The target is a UPF0033 domain-containing protein from Acetobacteraceae.

Target sequence: MSDIEMTVLDITHEVCPMTFVRTRLALDSLSTGEKLLVRLRGATPLDNVSRSLGLLGHVVEEIQTEADGMTHQLVVLKS

Starting nanobody, numbered sequentially rather than by an antibody scheme: QLQLVESGGGLVQPGGSLRLSCEASGFTFSTAYMAWYRQAPGKQRELVAFIDDYGITQYADSVKGRFTISRDNAKNTVYLQMNSLRPEDTAIYYCAKIPPDSEYGEDAYWGKGTPVTVSS

Predicted complex (target, then binder):
């Protein structure tokens, strides 16, 4: 597995619950130990997706906010 | 074939409670993602509550702390407990099955709805 090539999911145009549903579909296609980069927009999707992924046992390793202050990138470790 | 049948709607005073039920058939319920949506006259349909197959839930901000979604896989039924109802909760409430590969909820399957009116 290459750590320099990461699956990217852009859900900046999605709303609840599809932000979570799409993220879960992407993680379901990965193997344990692989990572997903999730790009999402807004405080509500950030909170909902982060919390729900933690409840499922996955790890949100990084959160970076883009220059617009509204778009966030999450690095998620499939666990 | 696939059917979603809502019940439990009605007329209730502000501050009251209702419990909606949605009986499902025609698909494997225990692995399905389920939701409640509502639509008031002249407004767009909006998410109220969502529950996945592991019991992970999400709620619209306007109902958090007042509404609870739950499921009973033995009865193929999803519930919405609505407490502290307000006139703004008046709408037709729809049960929905959300396919995991759905885009924007476009492929959701909808019930026929159960009307809820919150009024003095």

All structures and outcomes here are computed rather than measured, so real binding may differ.

## F50→P, D53→Q, I56→Y

What happens when the binder's CDR2 takes F50→P, D53→Q and I56→Y together?

Prediction: Binding is computed to be far weaker, and the starting design remains the incumbent. Binder F50 lay against target P17, F20 and V21, D53 formed a salt bridge with target R24, and I56 nestled among target F20, S52, L55 and L56. The variant has no reliable pose, and no single mutation can be blamed.

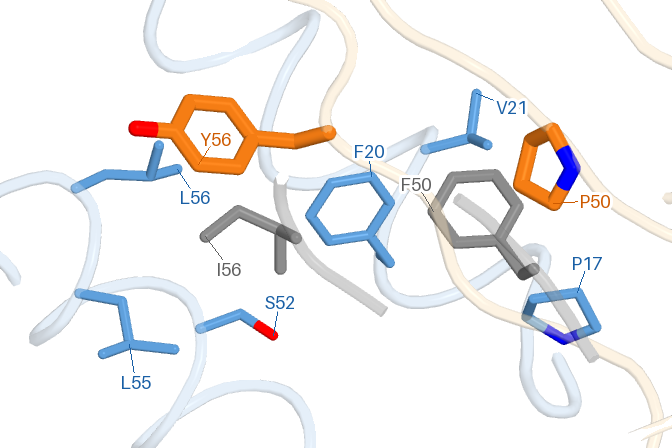
I56→Y and F50→P with target P17, F20, V21, S52, L55 and L56, showing old side chains in gray, new ones in orange and target residues in blue. Here and below, any dashes link polar atoms that lie close in one sampled model; a bond that most other predictions lack is treated as absent in the text.

## Y104→H

Does Y104→H, a smaller ring in the binder's CDR3, matter?

Prediction: The calculation favors it, and this variant becomes the incumbent. The tyrosine only grazed target E14 and the histidine makes no lasting contact, so the contacts do not explain the gain.

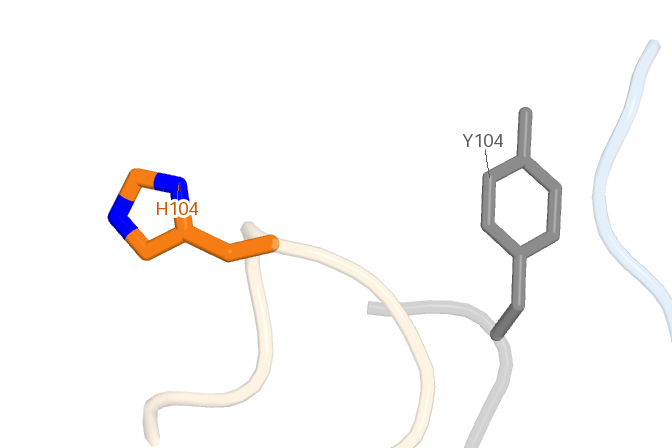
Y104→H, with the old binder overlaid on the new pose and no target residue near enough to draw.

## I56→W, T57→L, Q58→S

How does CDR2 respond to I56→W, T57→L and Q58→S?

Prediction: The trio is strongly disfavored. Besides the hydrophobic contacts of I56, it alters binder T57, which brushed target R51 and S52, and binder Q58, which hydrogen-bonded to target S52 and touched C16, F20 and N48. Tryptophan may be too bulky or serine too short, but no dependable pose is available to tell.

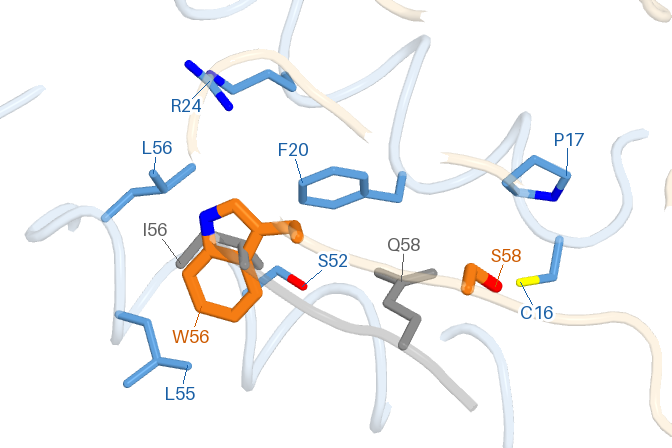
I56→W and Q58→S with target C16, F20, S52, L55 and L56.

## Y33→L

What does Y33→L do in CDR1?

Prediction: It is tolerated, with little change, and the incumbent stays. Leucine keeps the contact with target V21 but gives up tyrosine's packing and hydrogen bond with target R24, suggesting that these are dispensable. Elsewhere, binder H104 meets target E14, while binder S102 leaves target M18.

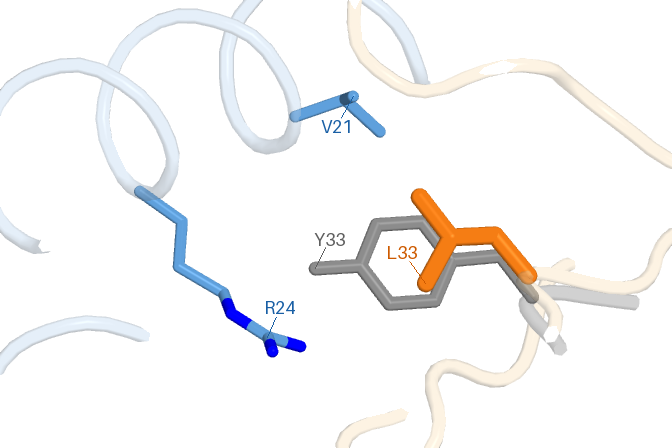
Y33→L with target V21 and R24.

## F50→R, D52→E, D101→F

What if F50→R and D52→E in CDR2 accompany D101→F in CDR3?

Prediction: Modelled binding is much weaker, with no trustworthy pose. Arginine puts a charge where binder F50 covered a nonpolar patch. Glutamate lengthens binder D52, which touched target F20 and paired with R24, while binder D101 had only skimmed target L25. Burying a charge is a plausible cost, though it is not tested alone.

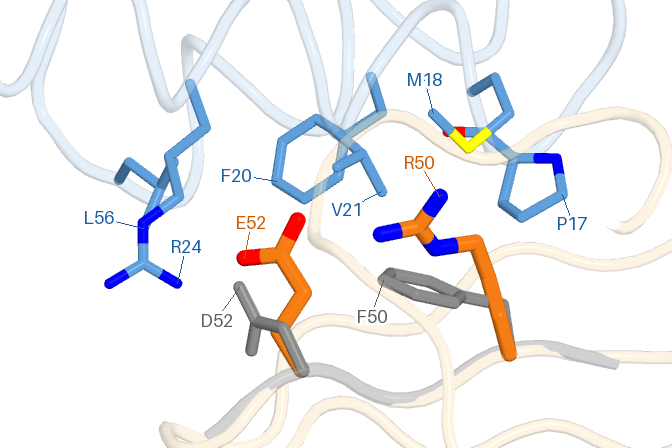
F50→R and D52→E overlaid on the earlier pose, with target P17, F20, V21 and R24.

## D53→P, I56→L, P100→Y

How do D53→P and I56→L in CDR2 fare with P100→Y in CDR3?

Prediction: The set is expected to be severely damaging, and the binder cannot be placed with confidence. Proline cannot replace the salt bridge to target R24, and leucine changes the branching beside target F20. Binder P100 had only slight contact with target V21 and L25. Each mutation's share is unknown.

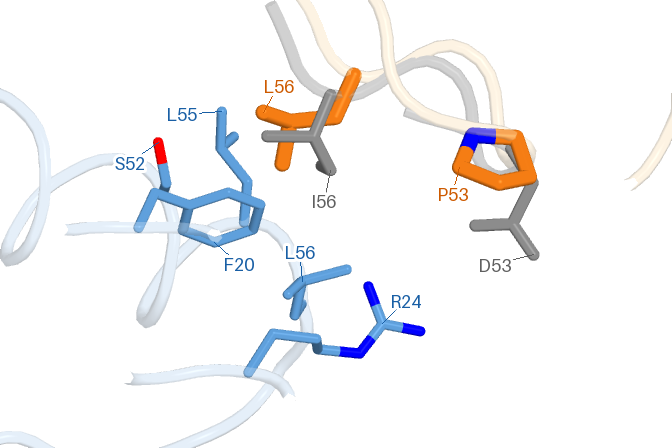
I56→L and D53→P with target F20, R24, S52, L55 and L56.

## D53→Y

What is the effect of D53→Y alone in CDR2?

Prediction: Predicted binding is far weaker. Tyrosine rests against target R24 and hydrogen-bonds to it, but the salt bridge is gone. Binder Y33 also loses its hold on R24, and binder D52 comes away from target F20. The arginine seems to need a negative partner here, for which a large neutral ring is a poor substitute.

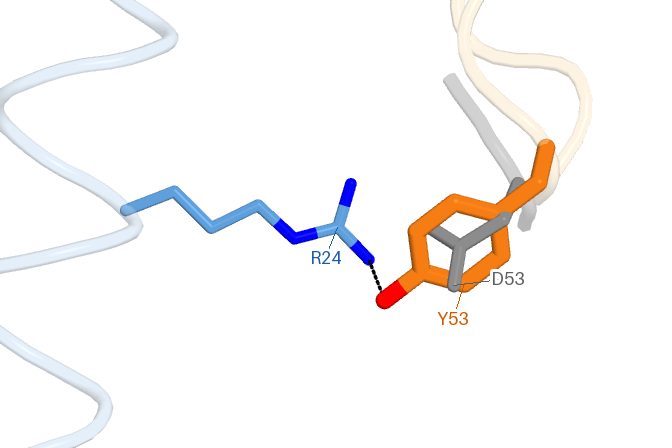
D53→Y with target R24.

## D53→L, Q58→F, S102→R

What follows from D53→L and Q58→F in CDR2, plus S102→R in CDR3?

Prediction: The calculation heavily disfavors the variant and settles on no clear pose. The old side chains supplied a salt bridge to target R24, a hydrogen bond to S52 and packing against M18, respectively. Losing the acid is a likely contributor, given D53→Y.

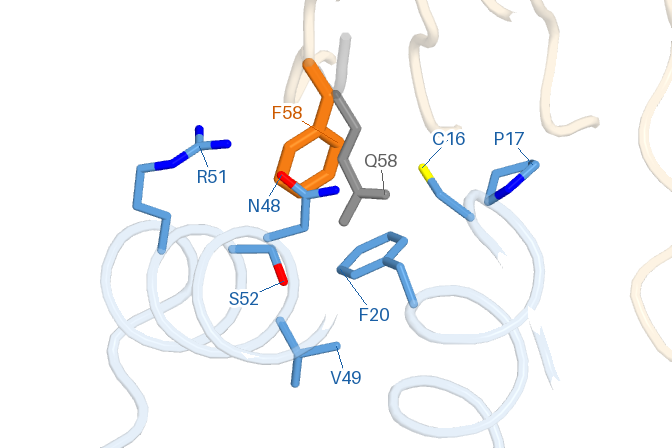
Q58→F with target C16, F20, N48, R51 and S52.

## Y33→L, I98→V, P100→Y

Suppose Y33→L in CDR1 joins I98→V and P100→Y in CDR3: what changes?

Prediction: Computed binding is stronger, and all three mutations pass into the new incumbent. Binder L33 keeps target V21 while releasing R24, and binder V98, like isoleucine, only brushes target P17, M18 and V21. Where proline made glancing contact, Y100 packs against target L25 and hydrogen-bonds to D28.

Binder D101 also settles against target L25, and binder E103 regains a salt bridge to target R22 seen in the starting design. Binder Q58 and S102 lose target C16 and M18, respectively. The added CDR3 contacts may explain the gain, but the credit belongs to the set.

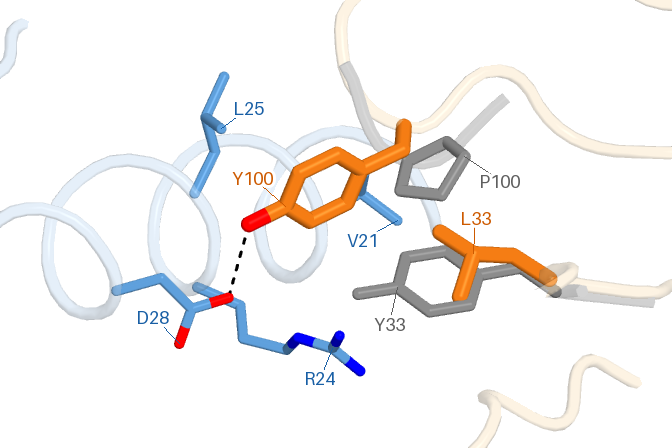
Y33→L and P100→Y with target V21, R24, L25 and D28.

## Y100→I

How does an aliphatic side chain, Y100→I, compare in CDR3?

Prediction: It is disfavored. Isoleucine still reaches target L25 but has no hydroxyl to offer D28, which suggests that the hydrogen bond adds something beyond hydrophobic packing.

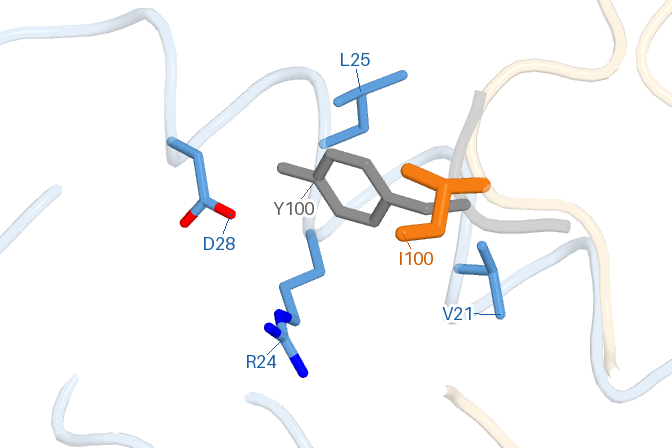
Y100→I with target V21, R24, L25 and D28.

## Q58→F, S102→Y, E106→D

What comes of Q58→F in CDR2 with S102→Y and E106→D in CDR3?

Prediction: Expected binding is about the same, so the incumbent holds. Binder F58 trades the hydrogen bond to target S52 for packing across C16, F20, N48, R51 and S52. Position 102 goes from grazing target M18 to lying against R22 and L25, with a hydrogen bond to R22, and binder Y100 gains target R24.

However, binder D101 loses target L25 and binder E103 loses its salt bridge, so gains and losses may cancel. Position 106 has no stable contact either way.

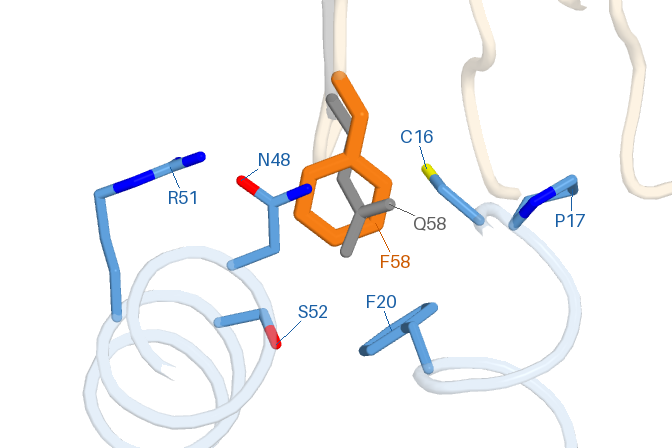
Q58→F with target C16, P17, F20, N48, R51 and S52.

## Y54→E, I56→Y, Q58→L

Where do Y54→E, I56→Y and Q58→L in CDR2 leave the design?

Prediction: They are predicted to be highly damaging, and the pose becomes uncertain. Binder Y54 had rested against target R24 and L56. Glutamate could in principle pair with the arginine, but it lacks the ring's broad surface. The other mutations enlarge binder position 56 and remove the amide that bonded to target S52.

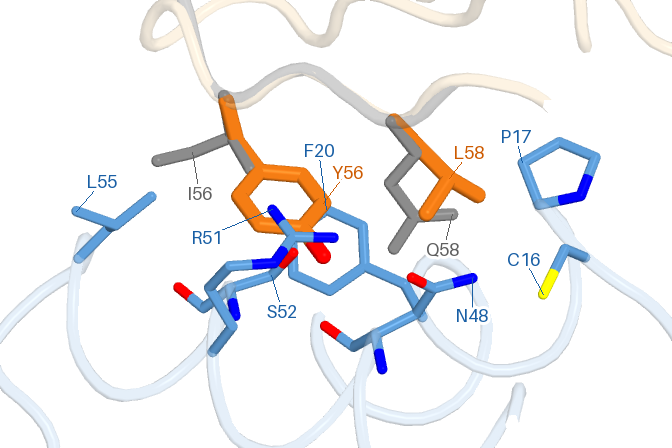
Q58→L and I56→Y overlaid on the earlier pose, with target F20, N48, R51, S52 and L55.

## Q58→F

What does Q58→F do by itself in CDR2?

Prediction: The mutation is roughly neutral and is not carried forward. The ring retains target N48 and packs against C16, F20 and S52, apparently making up for glutamine's lost hydrogen bond to S52.

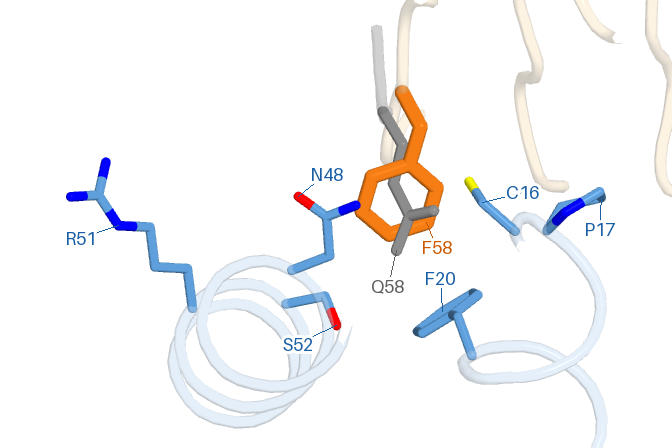
Q58→F among target C16, P17, F20, N48, R51 and S52.

## G105→D

Does G105→D in CDR3 make a difference?

Prediction: Modelled binding is far weaker. Neither residue holds a target contact, yet binder D52, D101 and E103 lose their contacts with target F20, L25 and R22, respectively. Glycine may permit a loop shape that aspartate disturbs.

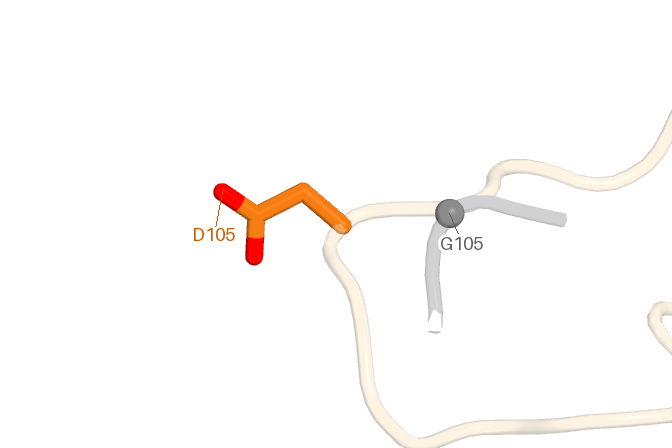
G105→D, with the old binder overlaid on the new pose and no target residue within drawing range.

## E106→D

What about shortening a CDR3 acid with E106→D alone?

Prediction: Predicted binding is weaker. Neither acid steadily touches the target, so the effect is probably indirect. Binder Y100 loses its hydrogen bond to target D28, D101 its packing against target L25, and E103 its bridge to target R22. New contacts from binder Q58, S102 and H104 to target C16, M18 and H13 do not appear to compensate.

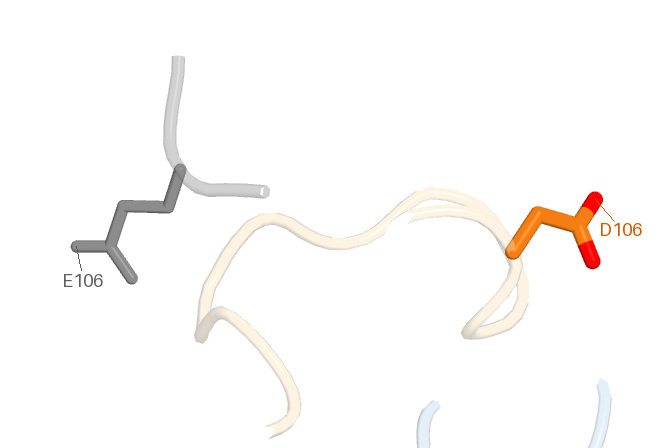
E106→D, with the old binder overlaid on the new pose and no target residue close enough to show.

## Y100→G

What happens when Y100→G removes a CDR3 side chain?

Prediction: The calculation disfavors it. Glycine merely skims target V21 and L25, giving up the L25 packing and the hydrogen bond to D28. Together with Y100→I, this points to a role for tyrosine's reach and hydroxyl.

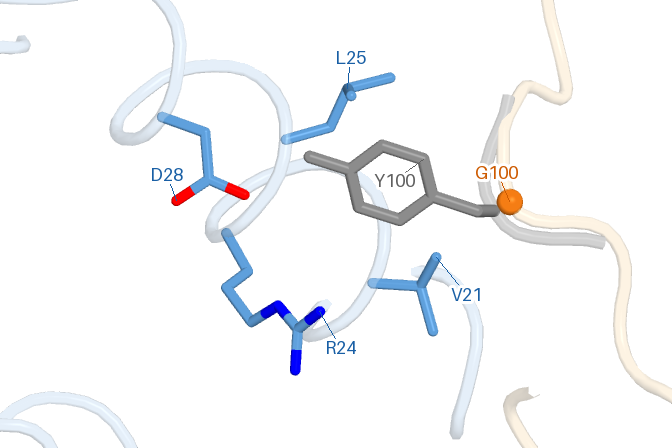
Y100→G with target V21, R24, L25 and D28.

## Y54→F, I56→Y, V98→A

How do Y54→F and I56→Y in CDR2 combine with V98→A in CDR3?

Prediction: Binding is expected to be much weaker, and no credible pose emerges. The binder loses a hydroxyl from the ring beside target R24 and L56, gains bulk beside F20 and L55, and trims a light contact with P17, M18 and V21. Every variant replacing binder I56 fares badly, but none changes it alone.

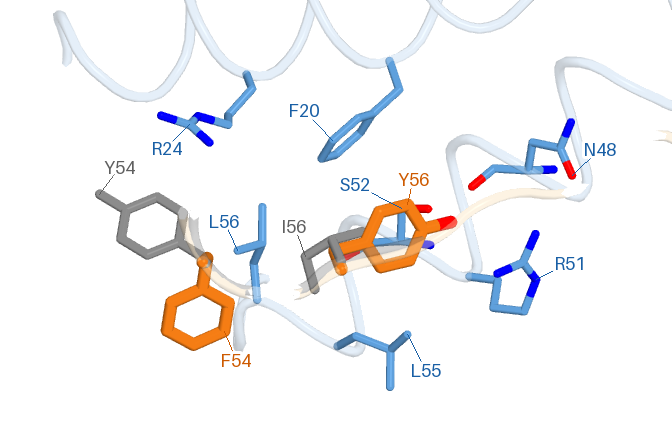
I56→Y and Y54→F overlaid on the earlier pose, with target F20, R24, S52, L55 and L56.

## What the predictions favor

The best design carries Y33→L, I98→V, P100→Y and Y104→H. Its interface is confidently modelled, and its predicted binding is far stronger than that of the start.

Final sequence: QLQLVESGGGLVQPGGSLRLSCEASGFTFSTALMAWYRQAPGKQRELVAFIDDYGITQYADSVKGRFTISRDNAKNTVYLQMNSLRPEDTAIYYCAKVPYDSEHGEDAYWGKGTPVTVSS

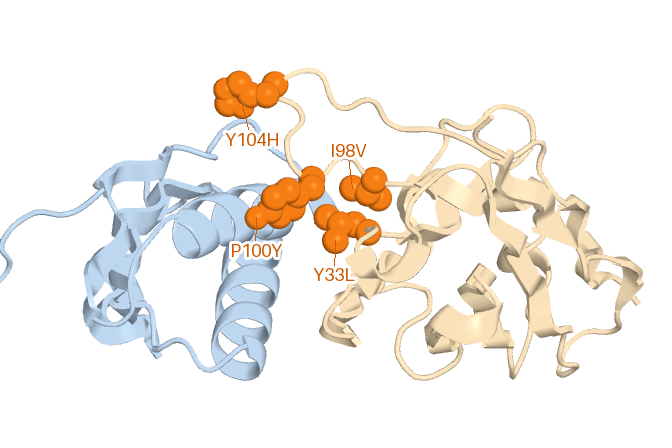
The final complex, with the target in pale blue, the binder in pale orange and side chains that differ from the start as orange spheres.

The predictions favor a hydrophobic core, with binder L47 in the framework and F50, Y54 and I56 in CDR2 covering target C16, P17, F20, V21, L55 and L56. Beside it, acids at binder positions 52 and 53 pair with target R24. In CDR3, they favor tyrosine at 100 to reach target L25 and D28, in a loop that brings binder D101 to target L25 and binder E103 to target R22. Binder position 33 accepts tyrosine or leucine, and 58 accepts glutamine or phenylalanine.

The calculations argue against removing the binder's charge at 53, replacing Y100 with isoleucine or glycine, and changing several CDR2 residues at once. They also disfavor G105→D and E106→D as single mutations, even though neither position steadily touches the target.